The target is a Rieske domain-containing protein from Pseudomonadota.

Target sequence: MMKVGEMSELSAEKPLRVSLGSEKILIFLVNGAPVATAARCPHAHGPLHQGELCGTVLTCPWHGWSFDLVTGECEEDPDLLLQRYDVKVDGNDILVSQVPA

Starting antibody Fv, numbered sequentially along each chain: VH: EVQLLESGGGLVQPGGSLRLSCAASGFTVDDYLMGWVRQAPGKGLEWVSSIIRRHPVTYYADSVKGRFTISRDNSKNTLYLQMNSLRAEDTAVYYCAKAERGYYGNYFDYWGQGTLVTVSS VL: DIQMTQSPSSLSASVGDRVTITCRASQYIGGSLNWYQQKPGKAPKLLIYSASSLQSGVPSRFSGSGSGTDFTLTISSLQPEDFATYYCQQALTLLPTFGQGTKVEIK

Modelled complex:
């Protein structure tokens, strides 16, 4: 696992935009816990950091496709998954697995 | 058969408020992106607000942000637009519209006949 | 903010004419472009979605083409019921914008 950020940087209002090796990922605060996702919508590559989070559901700002951040499932297409990564918190450190979940 | 029927338009003074209703039949409003689109007299179409399916995620044109609120009541299958702090430039016919989801974006496949809002001192 | 520019603003045509209306986006929108028809005193009616897909019930004389930033609505043989105003609308984002409209009038 790799440190990508700190819990003190994380807010409910917007995700952290961080690097996981050569990849860009997002860290959302969901029900008090960090959730790590791909930065781009799997539908058409919309910028998910500009999306709207309501409960556990993230809506892409482009075509409005919605993803549950806990499961990665897309409401619009059951065959489409938002890539997530395993997350661990160690003190104030946010650690993310470089192997997709 | 899909139908949308707007109501609640009328004459109001600047600074006043109105609530528009859009009664839907032939589909469930919670299953679709729903929107309000307005047209000032002699002018083109202007998108006002949308609410996405199943979630209380809402979007507003900059010209109405902070003054207008879109909502839905699933028990009545009805879409609302609460309009506060009305201005003369809000004078328009207001259309309720249902969007269908396409791979390349949403498209408004059904529209109501509109309700006129006139803001005049 | 994605601006949509229609051309021309108006045109005069006769029944049977081929009519072409263009729409240009201020940025790349791929195929995320819809076309609507509106007659005086009536609600808009969807004609074309996703740049080129014909909505159910729309006559085949209507067609859409283009991708990226430049789009065209074509009426292959204008009919009396086609005298109306036509709007393009970008659907790339949840903040849609319409073109200013093109009025097609009887010559």
């Amino acid at each position: 696992m790799m440190k990508v950020g700190e819990m003190s940087e994380l807010s409910a209002e917007k995700p952290l935009r961080v690097s996981l090796g050569s990849e860009k990922i997002l860290i959302f605060l969901v029900n008090g816990a960090p959730v790590a996702t791909a930065a781009r919508c799997p539908h058409a590559h919309g910028p998910l950091h500009q999306g709207e989070l309501c409960g556990t559901v993230l809506t892409c700002p482009w075509h409005g496709w919605s993803f549950d951040l806990v499961t990665g499932e897309c409401e619009e297409d059951p065959d489409l998954l938002l890539q997530r990564y395993d997350v661990k918190v160690d003190g104030n450190d946010i650690l993310v697995s470089q192997v997709p979940a | 058969e899909v139908q949308l029927l707007e109501s609640g338009g009328g004459l109001v003074q600047p600074g006043g408020s109105l609530r528009l209703s859009c009664a839907a039949s032939g589909f469930t409003v919670d299953d679709y992106l729903m929107g309000w689109v307005r047209q000032a007299p002699g002018k083109g179409l202007e998108w006002v607000s949308s609410i996405i399916r199943r979630h209380p995620v809402t979007y507003y044109a900059d010209s109405v942000k902070g003054r207008f609120t879109i909502s839905r009541d699933n028990s009545k299958n009805t879409l609302y637009l609460q309009m506060n702090s009305l201005r003369a430039e809000d004078t328009a016919v207001y259309y309720c519209a249902k969007a269908e989801r396409g791979y390349y974006g949403n498209y408004f496949d059904y529209w109501g006949q509109g309700t006129l809002v006139t803001v005049s001192s | 903010d994605i601006q949509m520019t229609q051309s021309p603003s108006s045109l005069s045509a006769s029944v049977g004419d081929r009519v072409t209306i263009t729409c240009r986006a201020s940025q790349y929108i791929g195929g995320s472009l819809n076309w609507y028809q509106q007659k005086p005193g009536k609600a808009p009616k969807l004609l074309i979605y996703s740049a080129s897909s014909l909505q159910s019930g729309v006559p085949s004389r209507f067609s859409g083409s283009g991708s990226g930033t430049d789009f065209t609505l074509t009426i292959s043989s204008l009919q009396p019921e086609d005298f109306a105003t036509y709007y393009c609308q970008q659907a790339l984002t949840l903040l849609p914008t319409f073109g200013q409209g093109t009025k097609v009038e009887i010559k």

All structures and binding outcomes here are a computer model's predictions, not measurements.

The first mutant carried light T93I+L94M. In the starting design, light T93 rested against target W62, while light L94 touched target P61 and G64 and formed backbone-to-backbone hydrogen bonds with P61 and W62. The pair was predicted to bind better and became the baseline. Both new residues kept those contacts, and heavy Y103 gained a hydrogen bond to the backbone of target H43. Isoleucine may suit the tryptophan ring better than polar threonine, though neither substitution was tested alone.

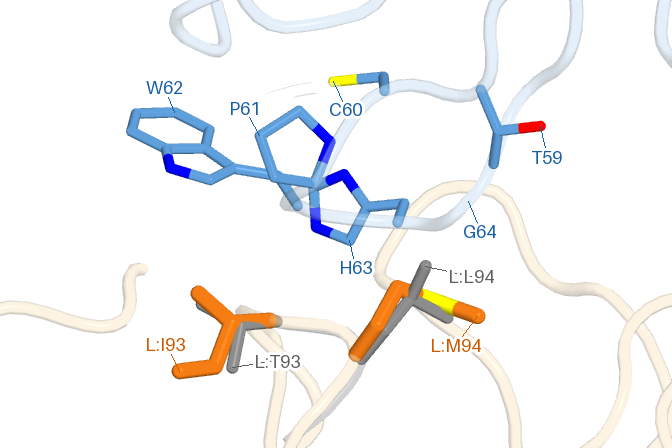
Light T93I+L94M beside target P61, W62 and G64, with old side chains gray, new ones orange and target residues blue. Here and below, any dashes link polar atoms that lie close in one sampled model; the discussion ignores those that don't recur across predictions.

Heavy R101L + light M94L replaced an arginine that grazed target E76 and a methionine lying against target P61 and G64. Predicted affinity decreased, so the baseline stood. Heavy L101 contacted target W65 and E76, while light L94 kept its backbone bonds but lost the packing against target P61. Removing a positive charge near a glutamate, loosening the fit at the proline, or both could account for the drop.

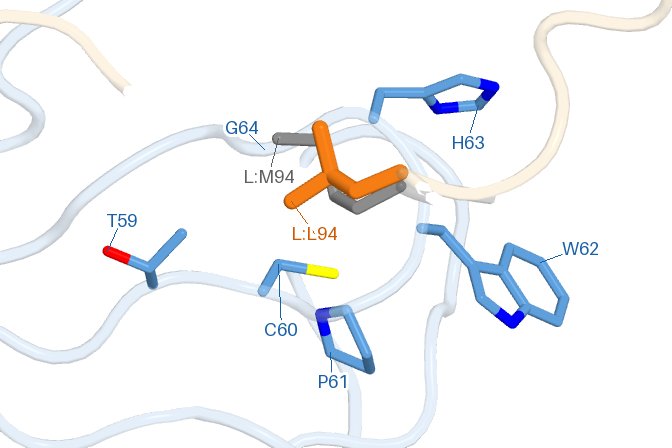
Light M94L near target P61, W62 and G64.

In heavy R53K + light S32G, the outgoing arginine lay at the edge of target E75 and E76, and the serine hydrogen-bonded to target H63. The calculation strongly disfavored this mutant, and it was discarded. No reliable bound structure emerged, leaving its contacts unknown. Glycine lacks the serine hydroxyl, a plausible cause, but the lysine may also have contributed.

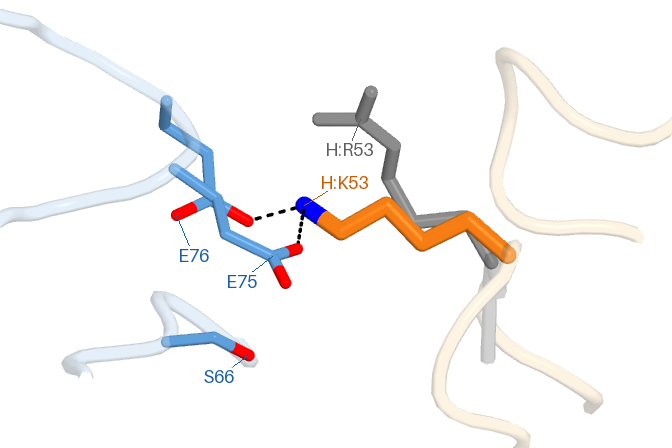
Heavy R53K with target S66, E75 and E76.

Light M94Y changed only the methionine that touched target P61 and G64 and bonded through its backbone to P61 and W62. It was predicted to bind much worse, and methionine stayed. The antibody could not be placed on the target with confidence. A broad, rigid ring probably fits poorly where the two backbones approach so closely.

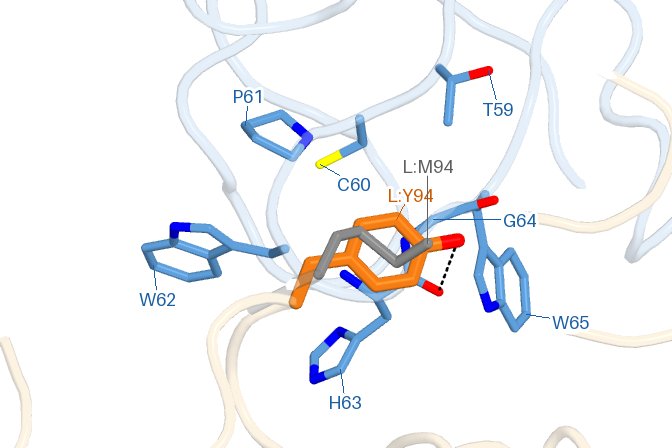
Light M94Y alongside the target stretch from T59 to W65.

Light S32T added a methyl group to the serine that hydrogen-bonded to target H63. Predicted affinity fell sharply, and the substitution was dropped. The modelled complex was too uncertain to interpret. Since threonine still has a hydroxyl, its branch may have crowded the site or turned that group away from the histidine.

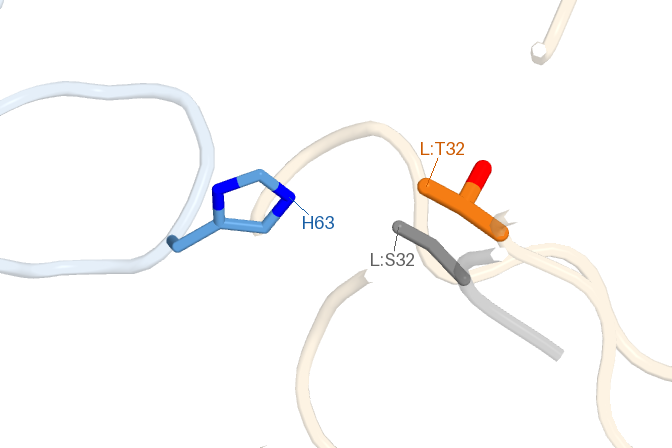
Light S32T next to target H63.

Light L92A shortened a leucine that only brushed target W62 and H63. This mutant was strongly favored by the calculation and became the baseline, retaining light I93 and M94. The alanine was just as marginal a contact, and heavy N106 lost its hydrogen bond to the backbone of target H63, so the contacts do not explain the gain. Perhaps a smaller side chain let light CDR3 settle more comfortably.

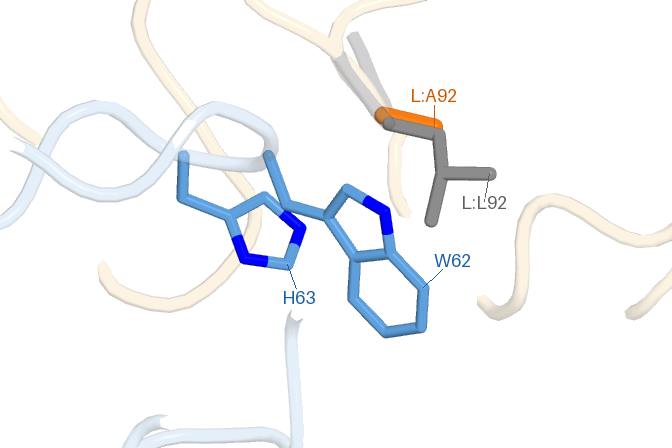
Light L92A near target W62 and H63.

Heavy H55R+R101K altered a histidine that touched target V57 and E75, hydrogen-bonding to the latter, and an arginine that now leaned on target E76. Predicted affinity increased, and both substitutions entered the baseline. Heavy R55 lay along target C54 and V57 and formed a salt bridge with E75. Heavy K101 kept the contact with target E76, added a salt bridge to it and hydrogen-bonded to the G64 backbone. Target E75 also gained packing from heavy R53 and a salt bridge from heavy R54, while light M94 lost a contact with target H63. Better charge pairing with the acidic loop is a likely reason, although the credit cannot be divided between the substitutions.

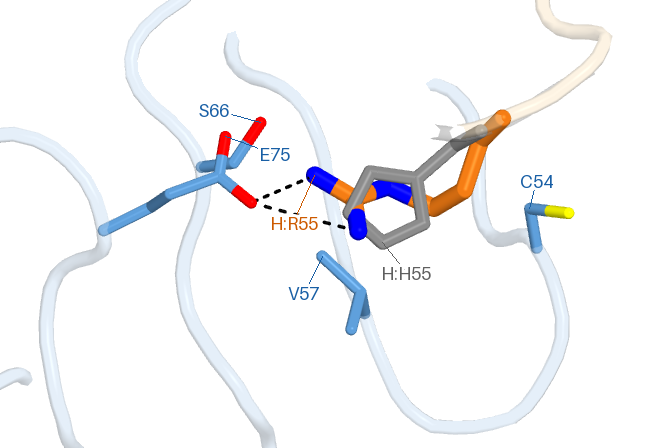
Heavy H55R among target C54, V57, S66 and E75.

Light A91I+M94Y enlarged an alanine on the fringe of target W62 and H63, together with the methionine against target P61 and G64. Much weaker binding was predicted, leaving the baseline in place. There was no trustworthy pose to inspect. Light M94Y had done the same by itself, so the tyrosine may have been enough, and the effect of the isoleucine remained unknown.

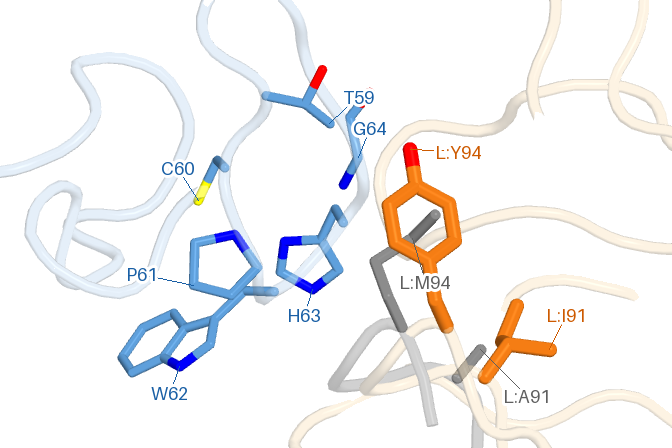
Light A91I+M94Y with target P61, W62, H63 and G64.

Heavy P56G removed a proline ring that sat against target C54. The calculation disfavored it by a wide margin, and proline was retained. Glycine made no lasting contact with the target. In addition, heavy I52 came away from target T59, and heavy Y59 from target E52. Those wider losses suggest that the rigid proline held heavy CDR2 in shape for its neighbors.

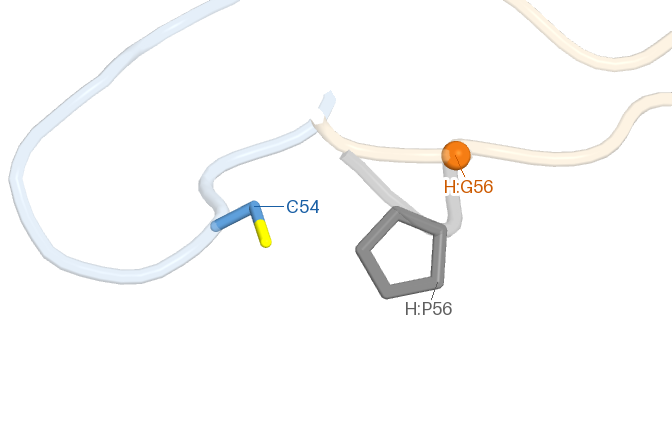
Heavy P56G beside target C54.

Heavy R53N put a shorter, neutral residue in place of an arginine that lay against target E75 and formed a salt bridge with it. Predicted affinity was essentially unchanged, and the baseline kept arginine. The asparagine hydrogen-bonded to target E75, and heavy K101 picked up a contact with target W65. With heavy R54 and R55 supplying positive charge nearby, a neutral hydrogen bond was apparently sufficient.

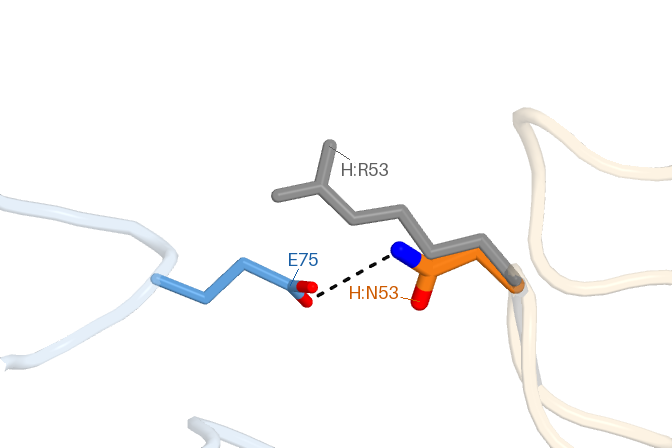
Heavy R53N facing target E75.

Heavy N106T + light I93Y exchanged an asparagine that skimmed target H63 and the isoleucine resting on target W62. The mutant was predicted to bind far worse and was set aside. Heavy T106 had no consistent target contact, whereas light Y93 still met target W62. These small contact changes hardly explain so large a drop. The tyrosine may have been too bulky, or the threonine may have disturbed heavy CDR3.

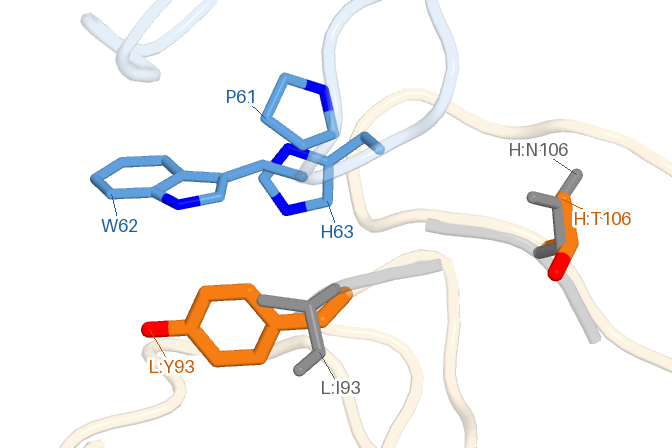
Heavy N106T + light I93Y around target P61, W62 and H63.

Light A92L restored the original leucine where alanine made glancing contact with target W62 and H63. The calculation disfavored the reversal, so alanine remained. Leucine again only grazed the same residues, offering no direct explanation. Still, the preference for alanine had now held with two different heavy chains, consistent with a local need for a small side chain.

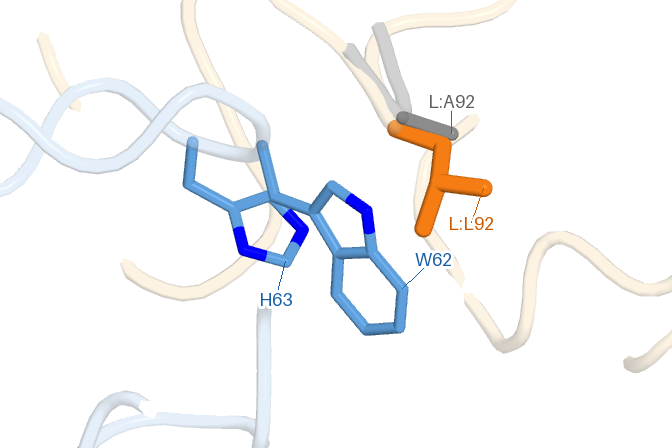
Light A92L close to target W62 and H63.

Heavy Y59R+K101R replaced a tyrosine lying against target E52 and the lysine that engaged target E76 and the G64 backbone. A large decrease in predicted affinity followed, and neither substitution was kept. Heavy R59 formed a salt bridge with target E52, and heavy R101 preserved the one with E76. However, the hydrogen bond to target G64 disappeared, as did the bridge from heavy R54 to target E75. The new charge pair seemingly could not repay those losses and the missing aromatic packing, though either substitution could be responsible.

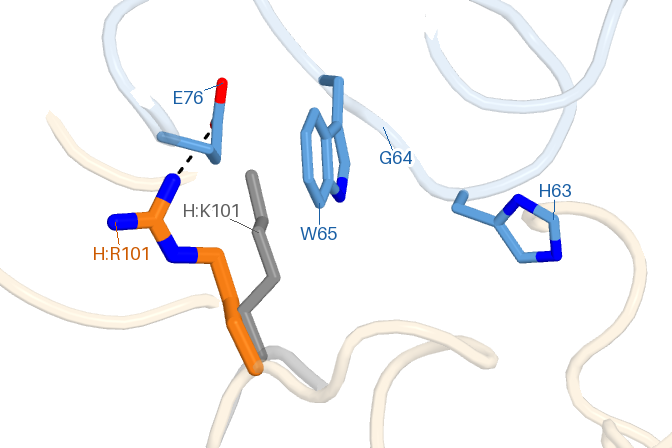
Heavy K101R near target G64, W65 and E76.

Heavy I52F introduced an aromatic ring where isoleucine contacted target T59. It was heavily disfavored by the calculation and went no further. Phenylalanine reached both target T59 and G64, and heavy R55 gained a hydrogen bond to target S66. Yet target E75 lost its packing with heavy R53 and its salt bridge with heavy R54. The larger ring probably shifted heavy CDR2, gaining contacts at the expense of more useful ones.

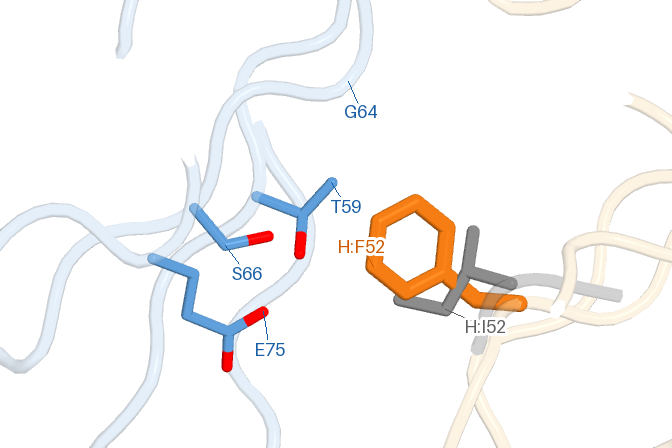
Heavy I52F amid target T59, G64, S66 and E75.

Heavy G105M added a long side chain to a glycine that scarcely reached target H63. Predicted affinity decreased steeply, and the baseline held. Methionine engaged the histidine no more closely. Neighboring heavy Y104 gained contacts with target H43 and A44 and a backbone hydrogen bond to H63, but light S32 lost its bond to that histidine, and heavy Y59 left target E52. Glycine may permit a loop shape on which those interactions depend.

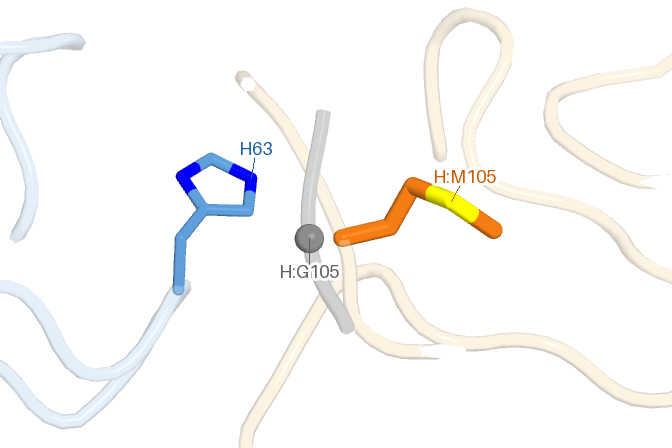
Heavy G105M beside target H63.

The best design overall combined heavy H55R+R101K with light L92A+T93I+L94M. It was predicted to bind far better than the starting antibody, and its interface was modelled with confidence.

Final sequence: VH: EVQLLESGGGLVQPGGSLRLSCAASGFTVDDYLMGWVRQAPGKGLEWVSSIIRRRPVTYYADSVKGRFTISRDNSKNTLYLQMNSLRAEDTAVYYCAKAEKGYYGNYFDYWGQGTLVTVSS VL: DIQMTQSPSSLSASVGDRVTITCRASQYIGGSLNWYQQKPGKAPKLLIYSASSLQSGVPSRFSGSGSGTDFTLTISSLQPEDFATYYCQQAAIMLPTFGQGTKVEIK

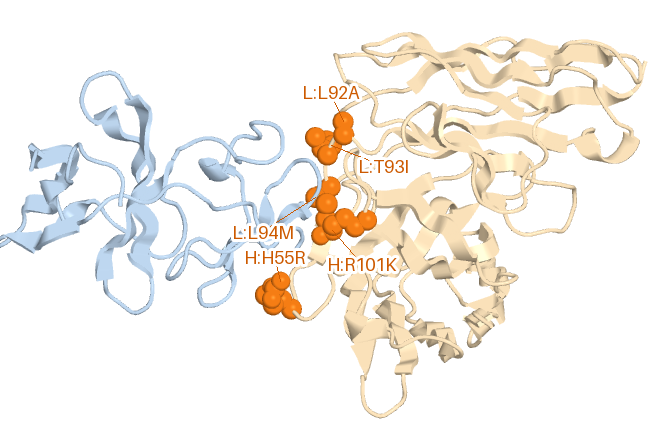
The whole final complex, with the target pale blue, the binder pale orange and side chains that differ from the start as orange spheres.

Against this target, the predictions favored positive side chains facing E75 and E76. Heavy R55 and K101 were favored as a pair, supported by heavy R54, while heavy position 53 accepted either arginine or a hydrogen-bonding asparagine. Along the target loop from P61 to G64, they favored moderately sized hydrophobic residues, light I93 and M94, with backbone hydrogen bonds from the latter. They also preferred a small alanine at light 92 and a serine at light 32 to bond with target H63. Heavy I52, P56 and Y59 supplied packing against target T59, C54 and E52 respectively, and heavy Y103, never varied, held target H43.

The predictions argued against extra bulk at heavy 52 and 105, tyrosine at light 94, branching at light 32 and glycine in place of heavy P56. They favored preserving the fit of these loops, since a new contact or salt bridge could accompany a steep fall in predicted affinity when established interactions were lost.